# Binding a strand edge on a DUF4258 protein

An exposed β-strand poses two chemical problems at once: its backbone needs hydrogen-bond partners when water is displaced, and its side chains need a complementary surface. At this site, on a DUF4258 domain-containing protein from Enhygromyxa salina, the strand was largely hydrophobic, with a glycine-rich turn at one end and charged residues on either flank.

Target sequence: MFDGEPFSPAHAKRIIRTCLGAGGVVIFTKHARVELANDQMTEQDALNVLRGGIVTHDGYQGSSHRYQVNTSRFCVVVAFDSKTETIVVTAWRRS

Starting binder sequence: RRSEPRTLYIQGPEGGLLVELESPAMEARFRAVARRLARRLRGRLARRSPAEIRERIREAFAEVDPAARRLSDAEARVLLAFILRQ

Computed backbone of the complex, before any changes:
């Protein structure tokens, strides 16, 4: 839980961009990988969504604020463990 | 704090990499030593090739964890990502 959460969409997008760049980390839990597989998504699909999708705040669950990142085809839900570390919580095809 | 292995995406001089580390213990170890390794490597990675950087990371890690096996290229790249966060 960070000082300043929930972040605005713009701020969350900047943090995601940082986590995708040098010195940043994006983490896929085992649960997230199962969810991706269930929807025939790869980790690379999720990373592409994080690079180009539209960010909104998704609420507070499981002791963390969550953010949706959406494209026309996919949704990826993330939480932040630090300003350089994003955790993919779940994902699905939007159809 | 993680009980299950995780896949990490990192970005570095050689591009992006998806890596599943051998165990949650290995990830925790890398995080625990990263600050000490960053201090040991201060100024020693500039103007080096990616292969040279990986070898210097292996050497520094072996000094702080002599019982550990030689890190793979992927493991060295993950450890570098943690070092760079310092």
């Amino acid at each position: 839980m960070f000082d300043g959460e929930p972040f605005s969409p713009a701020h969350a997008k900047r943090i995601i961009r940082t986590c995708l760049g040098a010195g940043g980390v994006v983490i896929f839990t085992k649960h997230a990988r199962v969810e991706l597989a269930n929807d025939q998504m790869t980790e690379q699909d999720a990373l592409n969504v994080l690079r180009g999708g539209i960010v909104t705040h998704d609420g507070y669950q499981g002791s963390s604020h969550r953010y949706q990142v959406n494209t026309s085809r996919f949704c990826v839900v993330v939480a932040f463990d630090s300003k350089t570390e994003t955790i993919v919580v779940t994902a699905w095809r939007r159809s | 704090r993680r009980s299950e292995p995780r896949t990490l995406y990192i970005q570095g001089p050689e591009g992006g990499l998806l890596v599943e580390l051998e165990s949650p213990a290995m990830e925790a170890r890398f995080r625990a030593v990263a600050r000490r390794l960053a201090r040991r490597l201060r100024g020693r990675l500039a103007r080096r090739s990616p292969a040279e950087i990986r070898e210097r990371i292996r050497e520094a890690f072996a000094e702080v964890d002599p019982a550990a096996r030689r890190l793979s290229d992927a493991e060295a790249r993950v450890l570098l990502a943690f070092i760079l966060r310092q």

All the structures and effects on binding described here were computed, and none was measured at the bench.

In the starting model, the 86-residue minibinder paired its first strand with the target's, through backbone hydrogen bonds from binder Thr7 to target Phe28 and from binder Tyr9 to target Val26. Its second strand lay against target Phe28, Glu43 and Leu47, while its fourth helix reached target Gly23 and Val25. Salt bridges included binder Glu20 with target Arg33 and binder Arg31 with target Glu85. Each variant was made from the incumbent, the best design up to that point, and compared with it.

## The second strand and its adjoining loop

Leucine in place of binder Glu22 was predicted to be strongly deleterious, and the starting design remained the incumbent. This loop glutamate had made no consistent contact with the target, yet the variant could not be placed on the target with confidence. No lost contact explained that, though exchanging a charge for a hydrophobic group may have disturbed the binder's own loop.

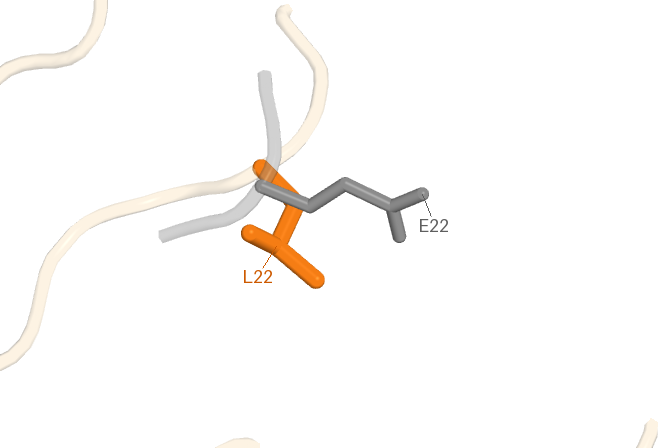
Leucine in place of binder Glu22, with the old side chain gray and the new one orange; target residues, blue in the close-ups, are too distant to appear here. Each close-up shows one of several predicted models, with close polar atoms joined by dashes; the description keeps to bonds found in a majority of the models.

With alanine in place of binder Leu18, computed binding went down sharply, and the substitution was dropped. From the second strand, the leucine had rested against target Phe28, Glu43 and Leu47; the alanine variant had no reliable binding mode. A methyl group presumably could not span that largely nonpolar surface as the longer side chain had.

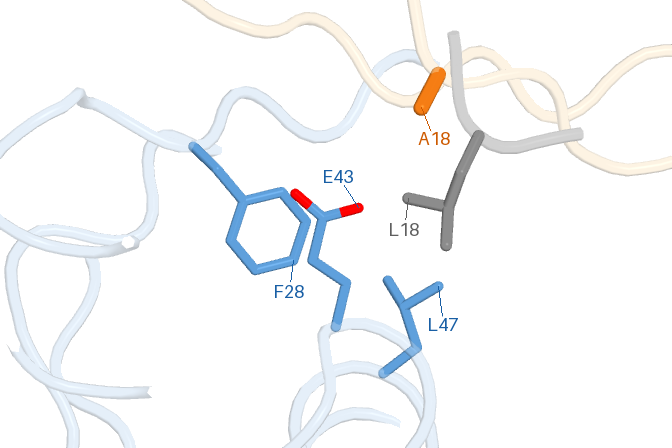
Alanine in place of binder Leu18, beside target Phe28, Glu43 and Leu47.

## Around the glycine-rich turn

Glycine in place of binder Ala81 was superior by the score and gave a new incumbent. The alanine, in the fourth helix, had only grazed target Gly23, and the glycine made no persistent contact. Nothing gained at the interface accounted for the improvement, and glycine usually costs a helix some stability, so the cause remained unclear.

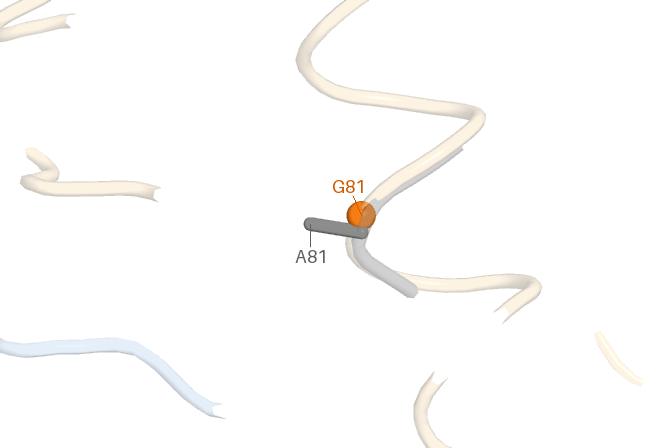
Glycine in place of binder Ala81, with no target residue near enough to draw.

Leucine in place of binder Gln11, together with alanine in place of Met26, was predicted to be strongly beneficial, and both were carried forward. The glutamine had leaned on target Gly21 and Ala22. The leucine lay against target Leu20 and Gly24, and its backbone hydrogen-bonded to Gly23 and Gly24, lengthening the strand pairing. Position 26, in the binder's first helix, had no lasting target contact before or after.

The binder also shifted on the target. Its Thr7 gained a hydrogen bond and close contact with target Arg33. Its Tyr9 reached target Phe28 but gave up Leu20 and a hydrogen bond to Arg51, and its Leu18 left target Phe28. A hydrophobic side chain plausibly seated this end of the strand better, but the two substitutions were never separated, so neither could be given the credit.

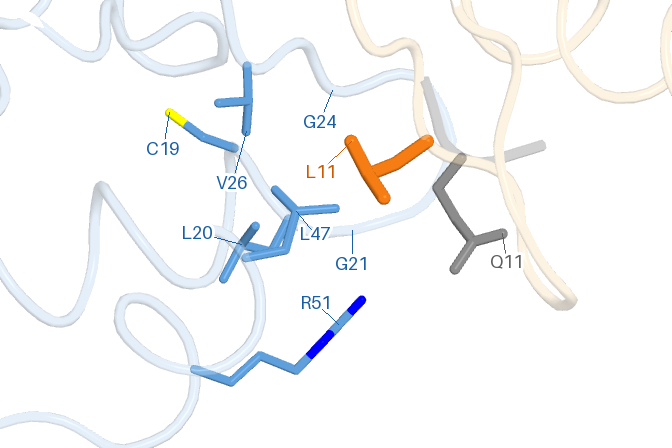
Leucine in place of binder Gln11, among target residues including Leu20, Gly21, Gly24 and Val26.

Computed binding went up with three binder substitutions made together: phenylalanine in place of Leu21, glutamate in place of Arg40, and alanine in place of Gly81. This variant became the incumbent. Position 21 in the second strand and position 40 in the first helix had no regular contact with the target in either form. The glycine had brushed target Gly23, whereas the restored alanine sat against Ala22; meanwhile binder Tyr9 lost target Phe28. Alanine may have suited the shifted geometry, or the other two substitutions may have acted through the binder's fold.

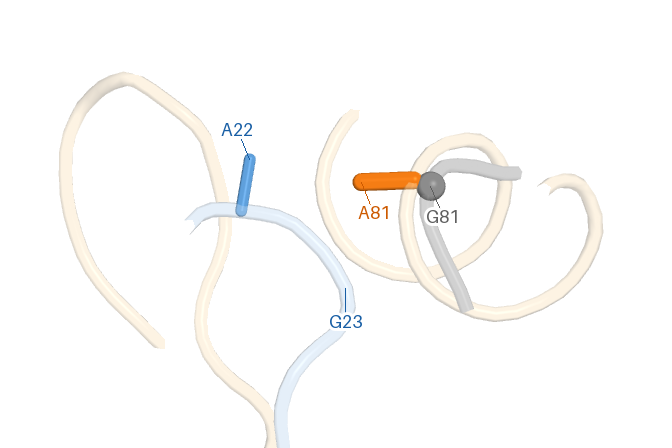
Alanine in place of binder Gly81, next to target Ala22 and Gly23.

A variant with serine in place of binder Pro5, glutamate in place of Gly12 and valine in place of Pro13 was far inferior by the score and was set aside. Pro5 had lightly touched target Thr29 and Lys30, and Gly12 and Pro13 had skimmed target Ala22. Serine and glutamate held no contact, while valine met target Leu47. Prolines restrict the backbone and glycine permits unusual angles, so these residues may have mattered mainly by shaping the two ends of the first strand.

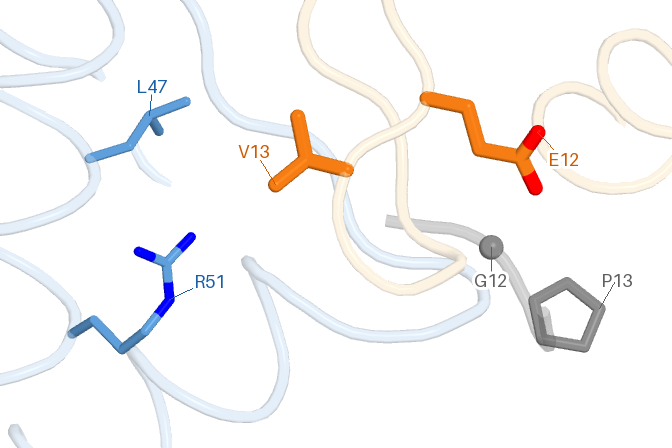
Valine in place of binder Pro13 and glutamate in place of Gly12, near target Leu47 and Arg51, with the old binder superimposed on the new pose.

## The binder's sheet and the target's Val25–Ile27 face

Proline in place of binder Val19 sent computed binding steeply down and was not kept. The valine had no stable contact with the target, but the proline variant yielded no trustworthy complex. Proline lacks an amide hydrogen and fits poorly within a β-strand, so it probably disrupted the second strand, which supported the binding surface.

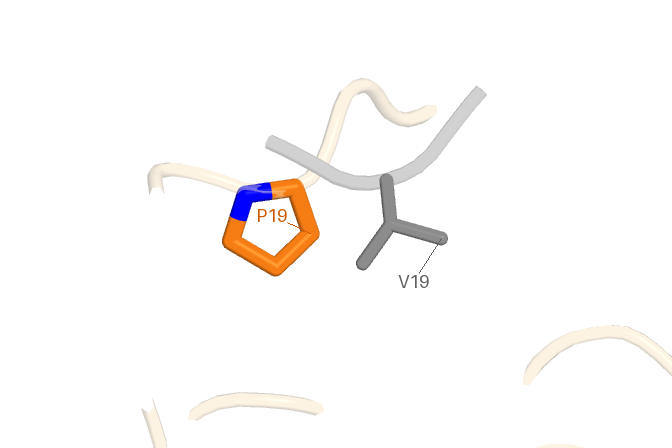
Proline in place of binder Val19, with no target residue close enough to be shown.

Tyrosine in place of binder Phe82 was predicted to be neutral, leaving the incumbent unchanged. Both rings, projecting from the fourth helix, lay on target Val25. The added hydroxyl was apparently accommodated without finding a useful partner.

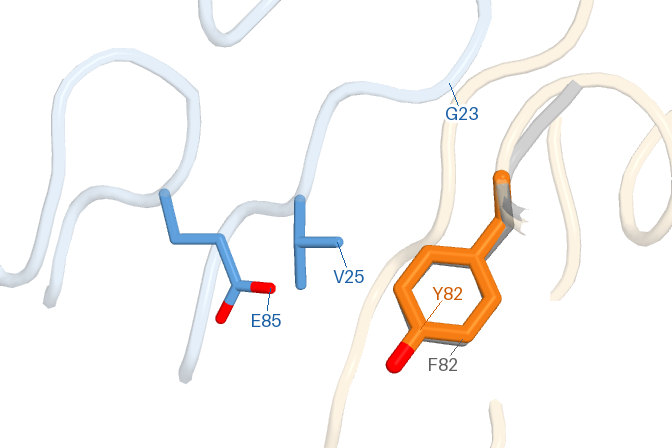
Tyrosine in place of binder Phe82, near target Gly23, Val25 and Glu85.

Valine in place of binder Arg6 left computed binding about level and was not adopted. Either side chain covered target Ile27 from the first strand, and in the variant binder Arg2 also reached Ile27 and formed a salt bridge with target Asp81. The arginine at position 6 had probably served through its aliphatic stem, a role valine could fill without a charge.

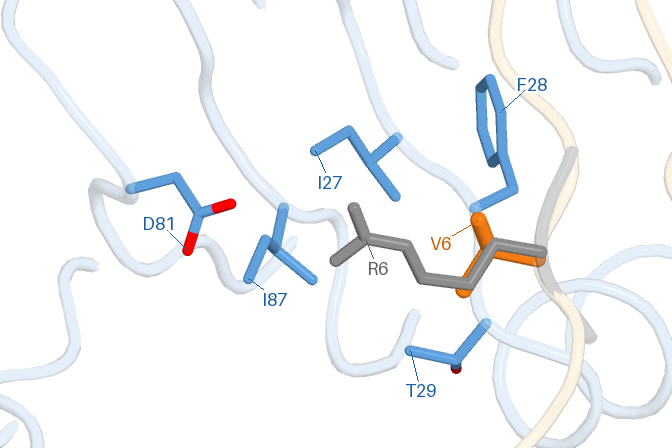
Valine in place of binder Arg6, with target Ile27, Phe28, Thr29, Asp81 and Ile87.

## Along the paired strand

Threonine in place of binder Ile10 was markedly inferior by the score, so isoleucine stayed. Both residues made only glancing contact with target Gly24 and Val25, and the one loss was the hydrogen bond that binder Tyr9 made to target Gln44 in the incumbent. That seemed too little to explain the result. Threonine kept the β-branching but added polarity, which may have weakened nonpolar packing within the binder.

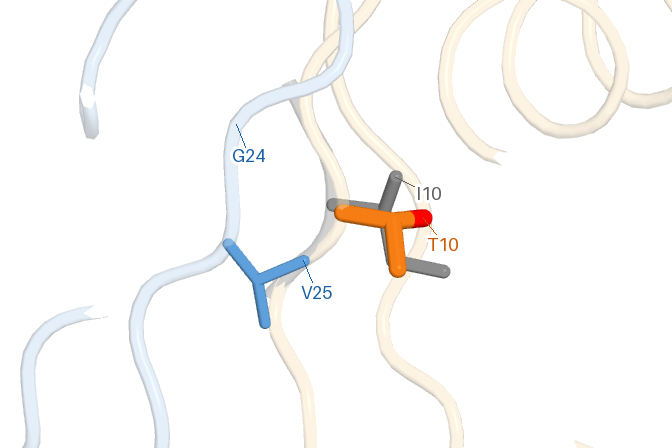
Threonine in place of binder Ile10, beside target Gly24 and Val25.

Asparagine in place of binder Leu8, combined with phenylalanine in place of Tyr9, was predicted to be highly deleterious, and the incumbent stood. The leucine had covered target Val25 and Ile27. The tyrosine had paired with the backbone of target Val26, contacted Val26 and Leu47, and hydrogen-bonded to Gln44. No dependable arrangement emerged for the variant. A polar amide facing two aliphatic side chains was a likely liability, although the loss of the tyrosine hydroxyl could have contributed.

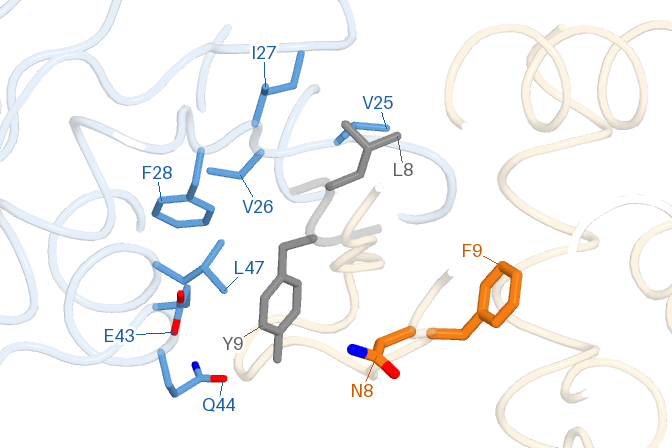
Asparagine in place of binder Leu8 and phenylalanine in place of Tyr9, laid onto the incumbent's pose near target Val25, Val26, Ile27, Gln44 and Leu47.

With phenylalanine in place of binder Leu11 and leucine in place of Phe82, the score was essentially unchanged, and neither was retained. The new ring kept both backbone hydrogen bonds and the contact with target Leu20, and exchanged side-chain contact with Gly24 for Val26 and Leu47. Leu82 only grazed target Gly23 and Val25, where the phenylalanine had sat firmly on Val25. Binder Ile10 closed onto target Val25, and binder Tyr9 lost its bond to target Gln44. Gains and losses may have cancelled, or each may have been small.

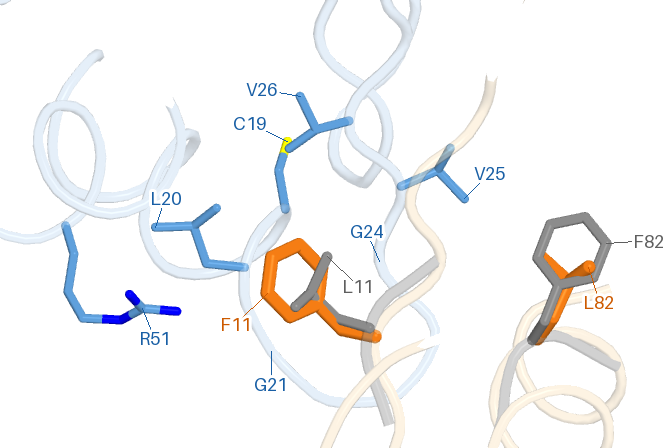
Phenylalanine in place of binder Leu11 and leucine in place of Phe82, with target residues including Leu20, Gly24, Val25 and Val26.

Aspartate in place of binder Glu4, again with phenylalanine in place of Leu11, was predicted to be neutral and did not displace the incumbent. In the loop before the first strand, aspartate lay against target Lys30, which glutamate had scarcely reached. Phe11 again met target Leu20, Val26 and Leu47 with its backbone bonds intact, and binder Ile10 again gained target Val25. These two variants suggested that position 11 had room for a ring without profiting from it. Both also lacked the bond from binder Tyr9 to target Gln44, which therefore looked dispensable.

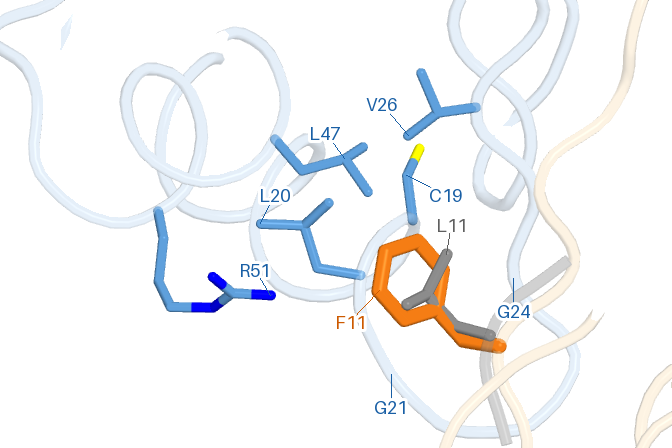
Phenylalanine in place of binder Leu11, near target Leu20, Gly24, Val26 and Leu47.

## The flanks at target Arg33 and Glu85

Computed binding fell heavily with glutamate in place of binder Arg6, phenylalanine in place of Leu8 and valine in place of Glu20, and all three were discarded. The original residues had, respectively, covered target Ile27, bridged Val25 and Ile27, and formed a salt bridge with Arg33. The variant's placement was too uncertain to assign contacts. A carboxylate near target Asp81, a ring too bulky for the leucine's space, and the missing ion pair were all possible causes.

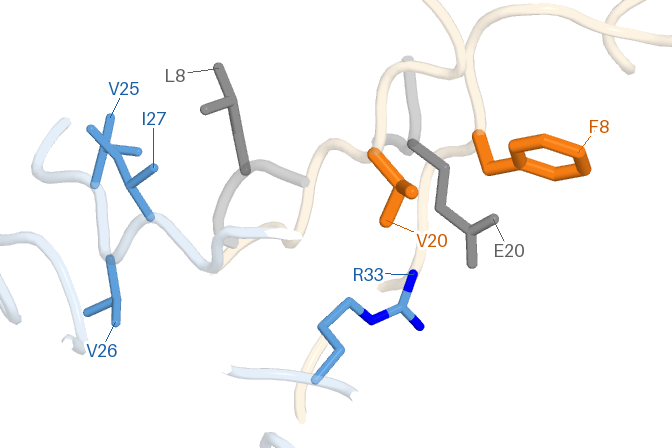
Valine in place of binder Glu20 and phenylalanine in place of Leu8, overlaid on the incumbent's pose with target Val25, Val26, Ile27 and Arg33.

Glycine in place of binder Thr7, isoleucine in place of Leu11 and leucine in place of Ala81 were together inferior by the score and went no further. Glycine preserved the backbone bond to target Phe28 but lost threonine's hydrogen bond and packing with Arg33. Ile11 kept leucine's interactions and added target Gly21 and Leu47, while Leu81 rested on target Ala22 as alanine had. Elsewhere, binder Tyr9 traded target Gln44 for Phe28, binder Ile10 reached target Gly23, and binder Arg85 left target Thr84 and bonded to the backbone of Thr18. The lost Arg33 interaction and a more flexible strand offered a reasonable, though unisolated, explanation.

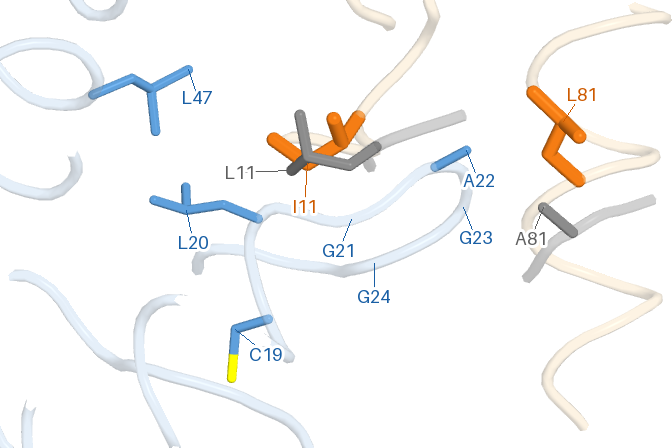
Isoleucine in place of binder Leu11 and leucine in place of Ala81, around target Leu20 through Gly24 and Leu47.

Isoleucine in place of binder Thr7, alanine in place of Arg31 and leucine in place of Phe82 were predicted to be severely deleterious, so the incumbent held. The variant gave no credible docking geometry. Isoleucine had no hydroxyl for target Arg33, alanine could not form the salt bridge to target Glu85, and leucine offered less surface to target Val25. Since Leu82 had been tolerated in another combination, the two polar losses were the likelier causes.

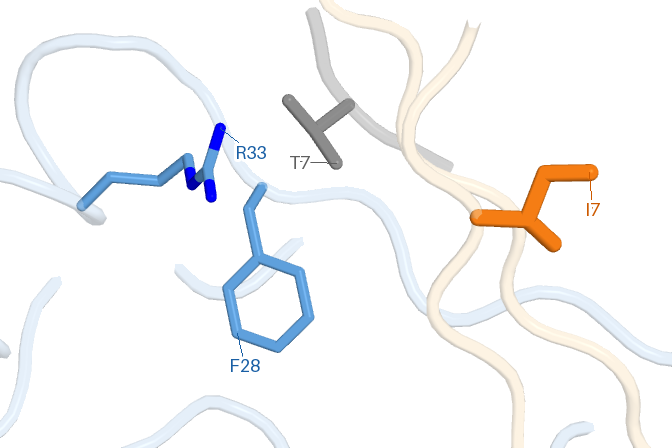
Isoleucine in place of binder Thr7, superimposed on the incumbent's pose beside target Phe28 and Arg33.

With glutamate in place of binder Arg31, computed binding went down, and arginine was kept. The salt bridge from the first helix to target Glu85 disappeared, and the glutamate found no other partner. Binder Tyr9 gained target Phe28, binder Leu18 gained target Glu43, and binder Arg85 exchanged target Thr84 for Gly24, without offsetting the loss. As the only substitution, it pointed to a real preference in the model for positive over negative charge opposite Glu85.

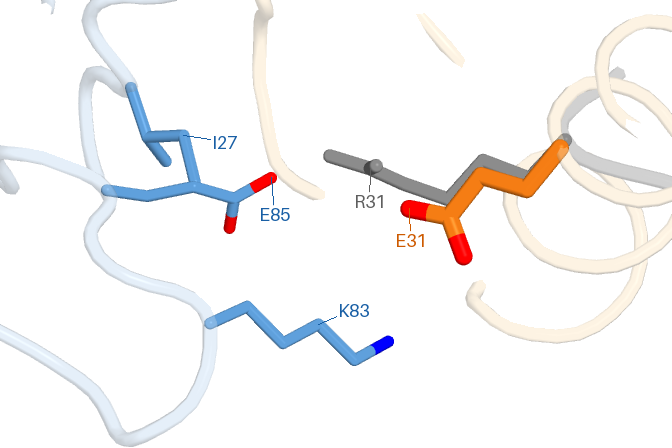
Glutamate in place of binder Arg31, near target Ile27, Lys83 and Glu85.

## The interface as a whole

The best design was the incumbent carrying leucine in place of Gln11, phenylalanine in place of Leu21, alanine in place of Met26 and glutamate in place of Arg40, with position 81 back at alanine. It was far superior to the start by the score, and its interface was modelled with confidence.

Final binder sequence: RRSEPRTLYILGPEGGLLVEFESPAAEARFRAVARRLARELRGRLARRSPAEIRERIREAFAEVDPAARRLSDAEARVLLAFILRQ

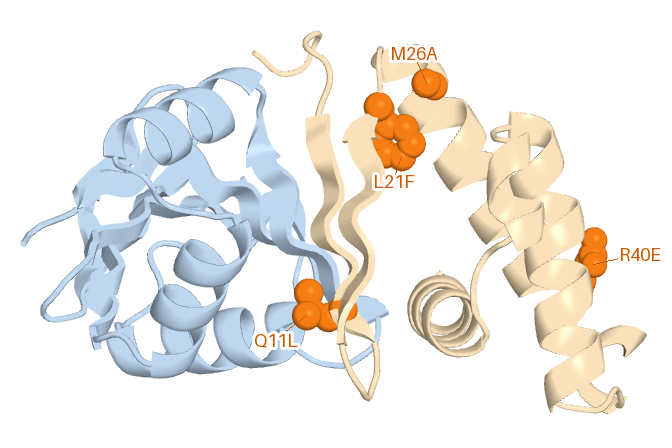
The final complex, with the target pale blue, the binder pale orange and the side chains that differ from the start as orange spheres.

The predictions favored a binder strand whose positions 7, 9 and 11 paired with the backbone of target Phe28, Val26, Gly24 and Gly23. Along it, they favored a side chain with nonpolar surface at 6 over target Ile27, threonine at 7 toward Arg33, leucine at 8 across Val25 and Ile27, and tyrosine at 9 against Val26 and Leu47. Binder position 10 preferred isoleucine to threonine, and position 11 suited a sizeable hydrophobic residue facing target Leu20.

Around that core, the favored binder had an acidic residue at 20 for target Arg33, a basic one at 31 for target Glu85, a small one at 81 by the turn and an aromatic ring at 82 on target Val25, with Arg85 bonding to the backbone of target Ala22. Several of these preferences rested on combined substitutions and remained tentative. The predictions argued against reversing the charge at binder position 31, putting proline in the second strand, and replacing the prolines and glycine at the ends of the first strand all at once. In the starting design they also disfavored trimming Leu18 or making Glu22 hydrophobic, so a residue's distance from the target was no guarantee that it could be changed freely.